Side-chain edits in a minibinder against acyl carrier protein

The target was acyl carrier protein from Bacillota.

Target sequence: MQEFFEIVRKILAEQLSRDESEITMESTFEELEADSIDIVEMIMALEDIYNLEFPEDDLEDYSNLGDLVKALYEYLQQVQK

Starting binder sequence: SPEESRRIRDRVRDTLRDIFNEILRELDELERRGVSKEITKEMEREAKKIIRNILRAVNKTLKALN

Modelled complex:
Amino acid sequence: MQEFFEIVRKILAEQLSRDESEITMESTFEELEADSIDIVEMIMALEDIYNLEFPEDDLEDYSNLGDLVKALYEYLQQVQK
Amino acid sequence: SPEESRRIRDRVRDTLRDIFNEILRELDELERRGVSKEITKEMEREAKKIIRNILRAVNKTLKALN
């Protein structure tokens, strides 16, 4: 989990042109000024890193980064046996 | 070239962002005119799925050309 969040933080910081220190598990997408397209791009960057596709329906309804990260990590654990 | 591929992808992404924002504005107007939030939220969710699939197709095509 912690290593996964570090990867997510780096991607999102680069995408939003923010310092990584501004991004925590408690951050909201509203606070980060991230729109739906930013979230999609983050997910696609993760898909490239892990060479897989995340489920479409579960990933874009979260208002807070931590909940999204947990959902993505749970999926990764299911497919990475 | 990898640089051209990135430029094309970025242009498509930026265009899709502008389109999505326009869709959001139209959905807000529909809600003001009485369309339920249940319906507009579903339309928004479907629009997000379409955008993601377009970007995936673009990335896949550009990777194959590199």
């Amino acid at each position: 989990m912690q290593e996964f969040f570090e990867i997510v933080r780096k991607i999102l910081a680069e995408q939003l042109s923010r310092d990584e220190s501004e991004i925590t598990m408690e951050s909201t997408f509203e606070e980060l000024e991230a729109d739906s397209i930013d979230i999609v791009e983050m997910i696609m960057a993760l898909e490239d890193i892990y060479n897989l596709e995340f489920p479409e329906d579960d990933l874009e309804d979260y208002s807070n980064l931590g909940d999204l990260v947990k959902a993505l990590y749970e999926y990764l654990q299911q497919v990475q046996k | 070239s990898p640089e051209e591929s990135r430029r094309i992808r970025d242009r498509v992404r930026d265009t899709l962002r502008d389109i999505f924002n326009e869709i959001l504005r139209e959905l807000d107007e529909l809600e003001r005119r009485g369309v339920s939030k249940e319906i507009t939220k579903e339309m928004e969710r479907e629009a997000k799925k379409i955008i993601r699939n377009i970007l995936r197709a673009v990335n896949k095509t550009l990777k194959a050309l590199n």

Every structure and every change in binding described here was predicted by computation, and none was checked by measurement.

The first design made the edit Arg45Lys in the binder's second helix, where the arginine formed a salt bridge with target Asp61. It scored level with the starting sequence, which remained the current lead. The lysine lay against target Glu60, and binder Lys41 picked up Asp61, which may have offset the lost pairing.

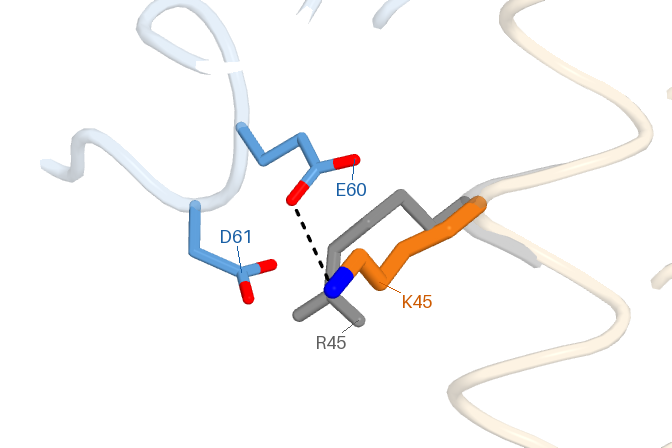
Arg45Lys near target Glu60 and Asp61, with the old side chain in gray, the new one in orange and target residues in blue. Throughout, dashed lines are the polar contacts of just the one model drawn; the discussion ignores those that don't recur across predictions.

Ile51Trp, on the same helix, replaced an isoleucine that rested against target Ile37. The edit was computed to be unfavorable. The tryptophan could not be placed reliably, so the contacts offered no explanation, though so large a ring may have been hard to accommodate.

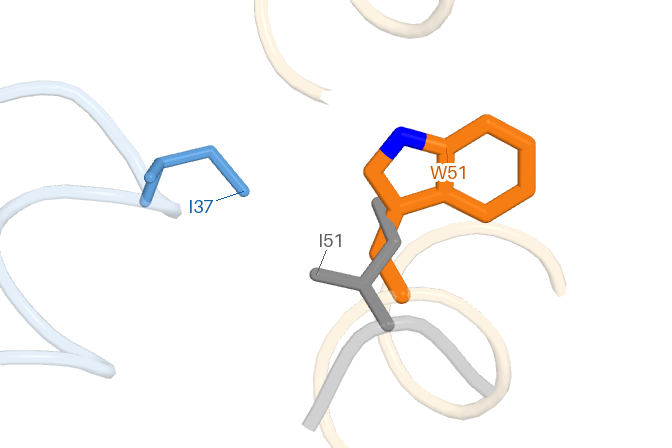
Ile51Trp beside target Ile37.

Ile51Val instead trimmed one carbon from that same neighbor of target Ile37. The calculation showed no clear preference. Valine only grazed Ile37, which suggested that close contact from this position contributed little.

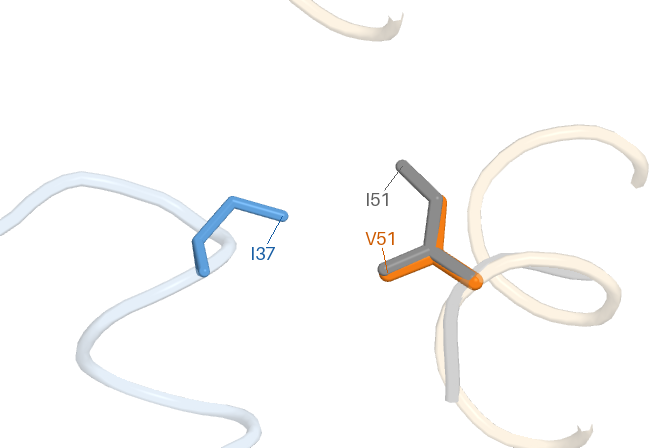
Ile51Val beside target Ile37.

On the first helix, Arg13Ile replaced an arginine that lay against target Ile37 and Glu41 and formed a salt bridge with the latter. This design performed about as well in silico as the current lead. Isoleucine kept only the packing against Glu41, so the charge seemed dispensable when a nonpolar side chain preserved that contact.

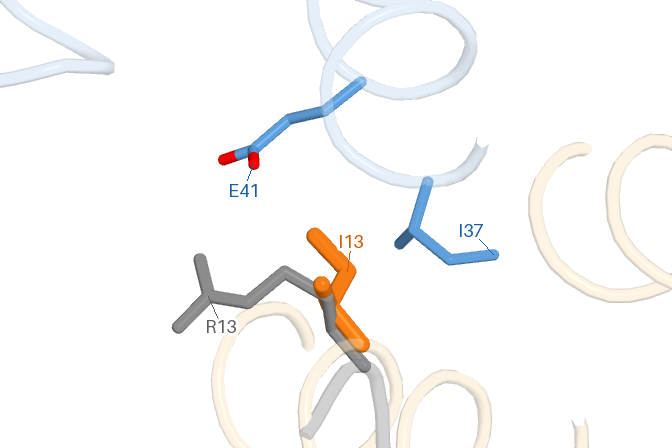
Arg13Ile with target Ile37 and Glu41.

Asn53Tyr put an aromatic ring on the second helix, where asparagine had just brushed target Glu56. It was computed to be neutral. The tyrosine found no lasting partner on the target, so its extra surface probably went unused.

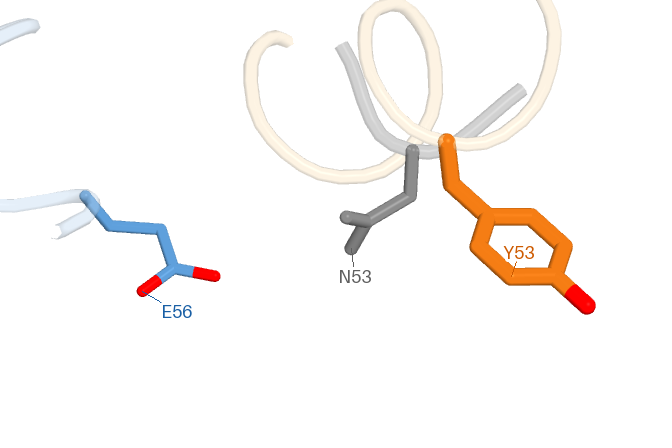
Asn53Tyr near target Glu56.

Arg45Val removed the positive charge that paired with target Asp61. The design scored alongside the current lead. Valine made no consistent contact with the target, but binder Lys41 again took over Asp61. A nearby substitute may explain why this position tolerated both lysine and valine.

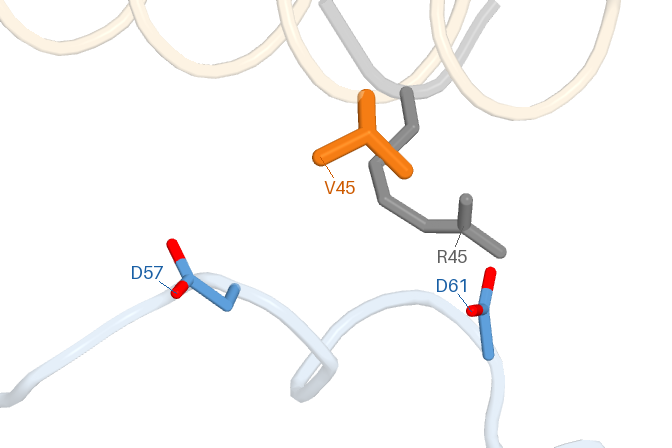
Arg45Val with target Asp57 and Asp61.

Arg52Phe changed the middle of the second helix. The arginine there touched target Val40 and Glu56, hydrogen-bonded to the Glu56 backbone and formed a salt bridge with target Glu60. The design outperformed the starting sequence in silico and became the current lead. The ring settled among target Val40, Ile43, Met44, Glu47, Glu56 and Leu59. Although this target is rich in acidic residues, that patch is largely hydrophobic, and covering it was probably worth more than the arginine's polar bonds, which must compete with water.

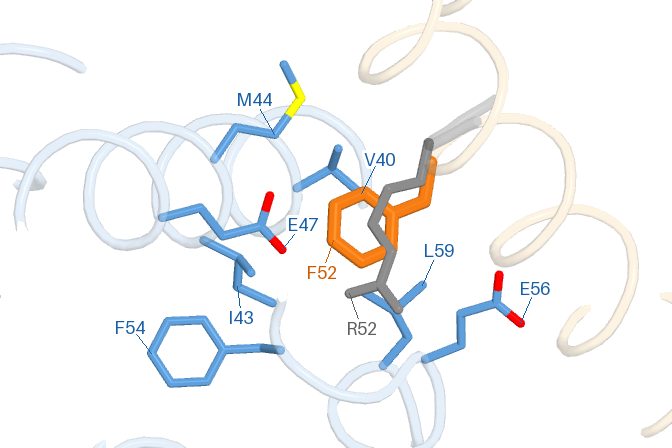
Arg52Phe among target Val40, Ile43, Met44, Glu47, Phe54, Glu56 and Leu59.

With Phe52 in place, Lys48Leu altered the residue one helical turn earlier, a lysine that touched target Ser36 and paired with target Asp61. The calculation favored the edit, and the current lead became Arg52Phe + Lys48Leu. Leucine contacted target Ser36, Val40, Leu59 and Glu60. Because it shared Val40 and Leu59 with the binder's Phe52, it likely extended the same water-excluding surface, enough to outweigh the lost salt bridge.

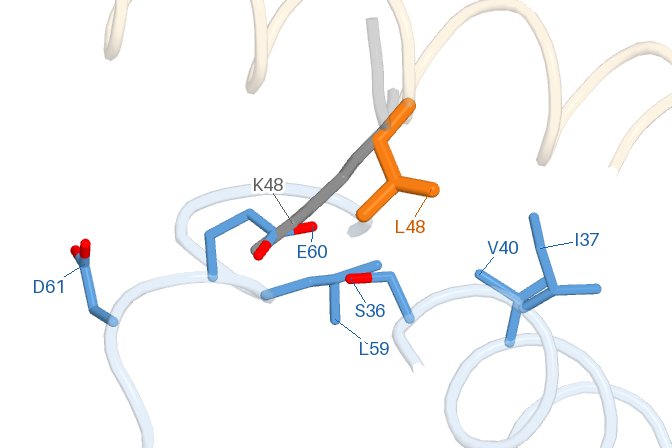
Lys48Leu with target Ser36, Ile37, Val40, Leu59, Glu60 and Asp61.

Arg45Lys was then tried on this background, where the arginine leaned on target Glu60 and paired with target Asp61. Predicted binding was essentially unchanged, and the edit was not kept. Lysine held the salt bridge while giving up the Glu60 contact, in keeping with a position that asked little of its side chain.

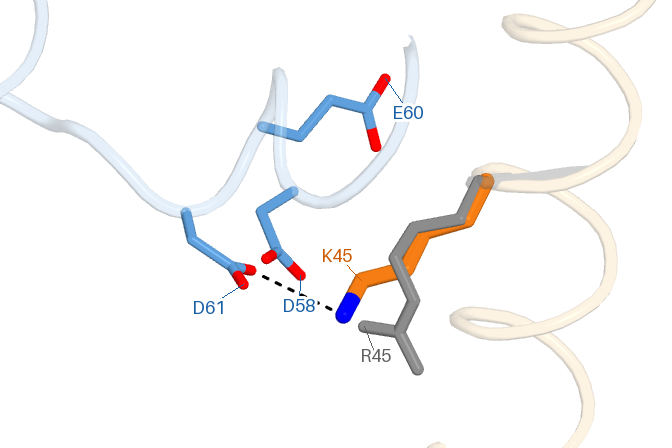
Arg45Lys with target Asp58, Glu60 and Asp61.

Arg17Tyr changed a first-helix arginine that formed salt bridges with target Asp35 and Asp38 and lay across target Ile37. The design scored far below the current lead. Tyrosine kept the Ile37 contact and hydrogen-bonded to Asp35, but the salt bridges were gone. A neutral hydroxyl was apparently a poor substitute for a positive group able to span neighboring carboxylates.

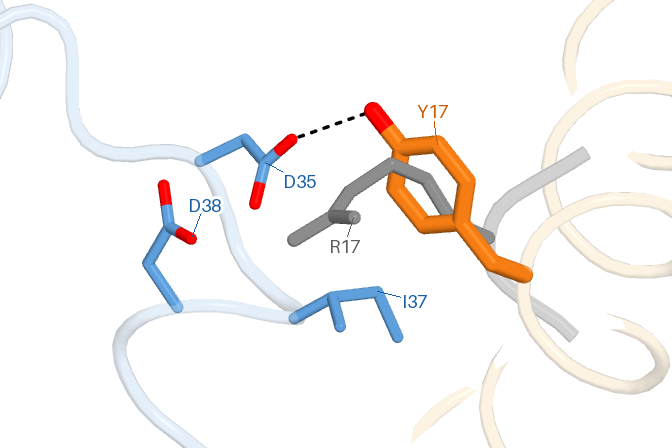
Arg17Tyr with target Asp35, Ile37 and Asp38.

Lys49Arg exchanged one basic residue for another on the second helix, where lysine touched target Glu56 and Asp57 and formed a salt bridge with Asp57. The calculation rated the two versions about equally. Arginine kept both the Glu56 contact and the salt bridge, so it seemed to do much the same job.

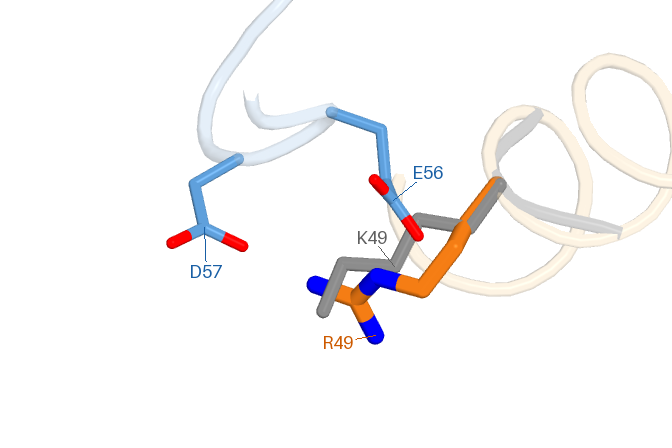
Lys49Arg beside target Glu56 and Asp57.

Farther along that helix, Leu55Val shortened a leucine that sat against target Met44. This design underperformed the current lead in silico. Valine still reached Met44 and also touched target Val40, but binder Leu48 lost its contact with Val40, and binder Asn59 lost its contact with Met44 and its hydrogen bond to target Asp48. The shorter side chain may have unsettled its neighbors, and valine is also less suited to a helix than leucine.

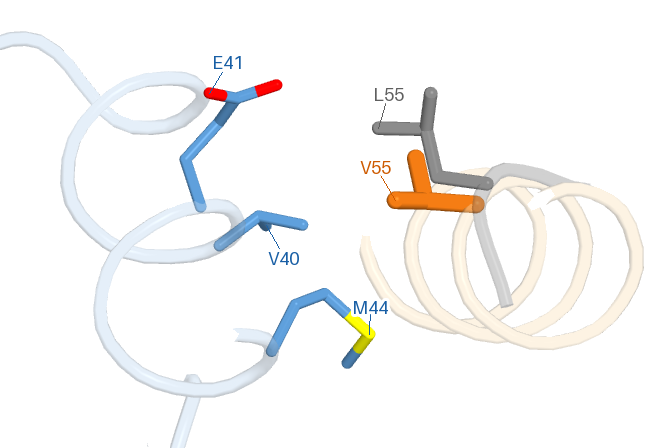
Leu55Val with target Val40, Glu41 and Met44.

Leu55Gly removed altogether the side chain that met target Met44. It was disfavored by the calculation. Glycine scarcely reached the methionine, and binder Asn59 lost the same contacts as it had with valine. Both results suggested that leucine's reach, and perhaps its preference for a helix, kept this stretch seated on the target.

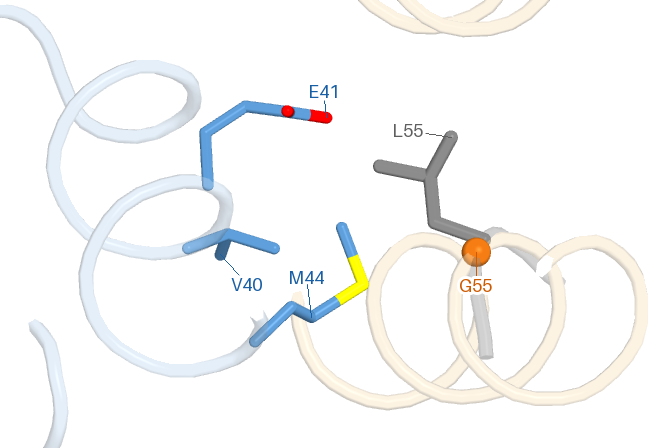
Leu55Gly with target Val40, Glu41 and Met44.

Arg17Leu placed a purely nonpolar residue where arginine engaged target Asp35, Asp38 and Ile37. The edit was computed to be strongly unfavorable. Leucine retained only Ile37, and new polar contacts elsewhere, including a salt bridge from binder Arg9 to target Asp48, did not compensate. As with tyrosine, the likely cost was leaving Asp35 and Asp38 without their positive partner.

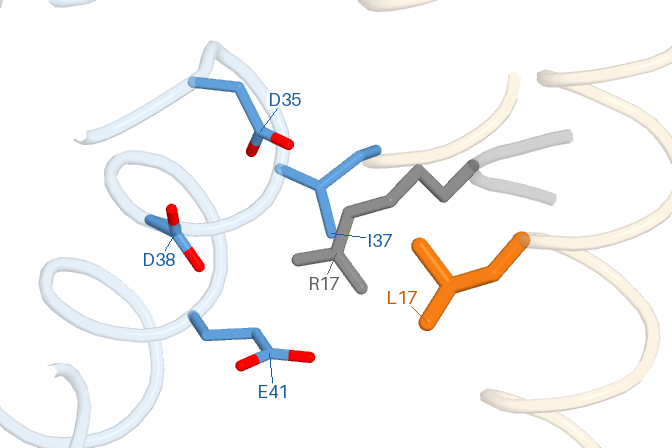
Arg17Leu with target Asp35, Ile37, Asp38 and Glu41.

Arg9Phe changed an early residue of the first helix. That arginine had paired with target Glu41 in the starting complex, but had no stable contact with the target in the current lead. The design scored above the current lead and replaced it, carrying Arg52Phe + Lys48Leu + Arg9Phe forward. The ring lay against target Glu41 and Met44. It probably helped by covering more of the methionine, even though binder Asp10 now sat near the similarly charged Glu41.

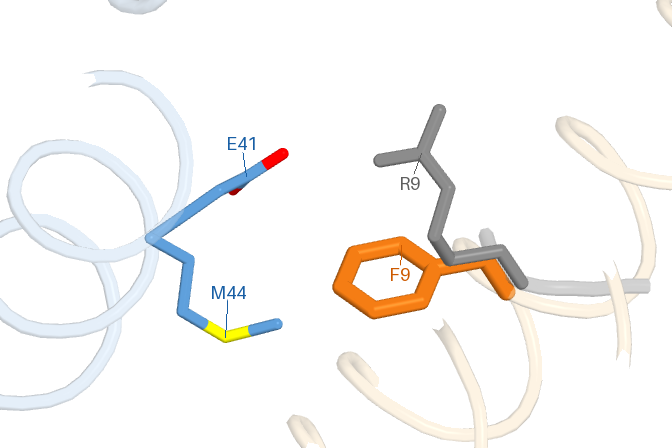
Arg9Phe beside target Glu41 and Met44.

Arg17Trp introduced the largest aromatic side chain in place of the arginine that touched target Asp35 and Ile37 and bridged to target Asp35 and Asp38. The calculation disfavored it by a wide margin. Tryptophan contacted target Ile37 and Val40 and hydrogen-bonded to target Glu41, while binder Phe9 lost its hold on Glu41. Tyrosine, leucine and tryptophan had all kept Ile37 and all fared badly, which pointed to charge pairing as the main contribution of Arg17.

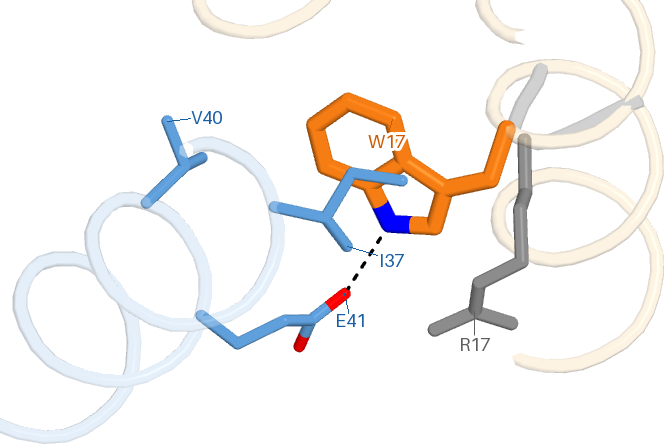
Arg17Trp with target Ile37, Val40 and Glu41, the old binder superimposed on the new pose.

Arg56Asp reversed a charge on the second helix. The arginine formed salt bridges with target Glu47, Glu53 and Glu56, rested on Glu53 and hydrogen-bonded to the backbone of target Phe54. In silico, the design greatly underperformed the current lead. Aspartate lost that whole network and placed a negative charge near Glu47, although binder Lys60 picked up Glu53. Lost attraction and added repulsion probably both mattered, and this edit could not separate them.

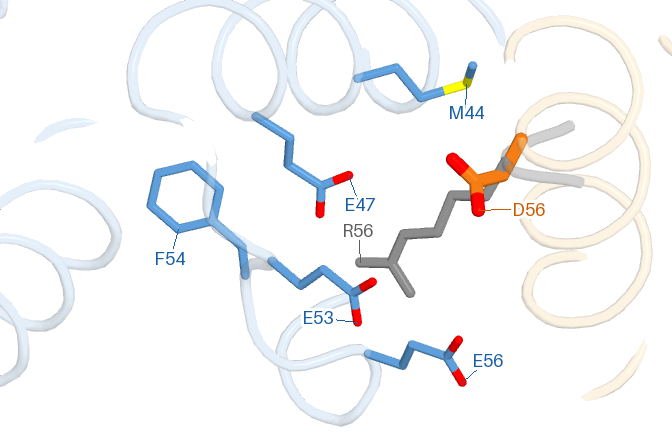
Arg56Asp among target Met44, Glu47, Glu53, Phe54 and Glu56.

Near the binder's C-terminus, Lys63Trp replaced a lysine paired with target Asp48. The design scored about the same as the current lead, and lysine was retained. Tryptophan made no persistent contact with the target, so that outlying salt bridge appeared to be worth little.

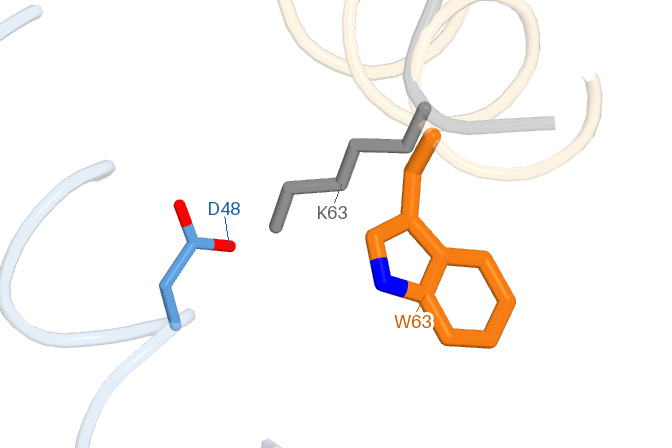
Lys63Trp near target Asp48.

Arg13Gln put a neutral polar residue where arginine touched target Ile37 and both packed and paired with target Glu41. It was computed to be unfavorable. Glutamine kept Ile37 but held Glu41 only through a hydrogen bond. Since isoleucine had been tolerated here, lost charge alone was an incomplete explanation. Packing against Glu41, which arginine and isoleucine shared, may have mattered, though the two edits were made on different backgrounds.

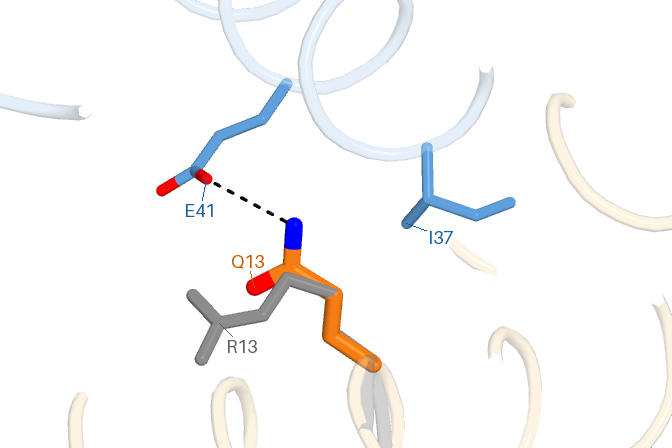
Arg13Gln with target Ile37 and Glu41.

The best design of the series was Arg9Phe + Lys48Leu + Arg52Phe. It scored far above the starting binder, and its interface was predicted with confidence.

Its sequence was: SPEESRRIFDRVRDTLRDIFNEILRELDELERRGVSKEITKEMEREALKIIFNILRAVNKTLKALN

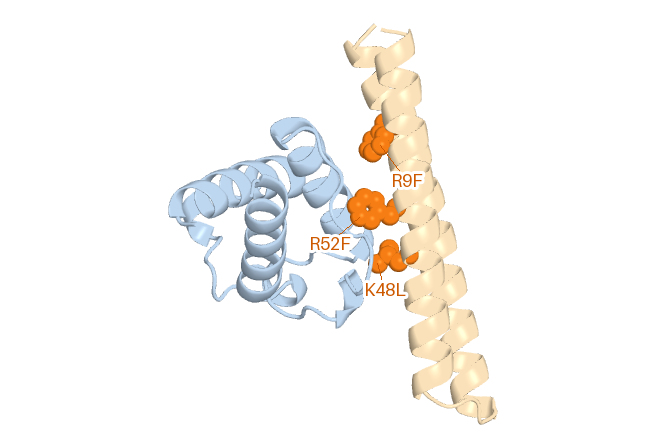
The whole final complex, with the target in pale blue, the binder in pale orange and the side chains from Arg9Phe + Lys48Leu + Arg52Phe as orange spheres.

Taken together, the predictions favored a binder that covered the target's hydrophobic patch with nonpolar side chains and met the acidic clusters beside it with arginine. On the binder, that meant phenylalanine at 52 over target Val40, Ile43, Met44 and Leu59, leucine at 48 beside it, and phenylalanine at 9 and leucine at 55 against target Met44. The charges that appeared to matter most were binder Arg17, facing target Asp35 and Asp38, and binder Arg56, facing target Glu47, Glu53 and Glu56. Binder position 13 seemed to need a side chain that packed against target Glu41, while positions 45, 49, 53 and 63 accepted the substitutions tried with little computed effect.

The predictions argued against trading binder Arg17 for an aromatic or aliphatic residue, putting an acid at 56, shrinking Leu55, or placing tryptophan at 51 or glutamine at 13. Added hydrophobic bulk was not enough by itself. It was favored where it reached the target's nonpolar patch without displacing one of those key arginines.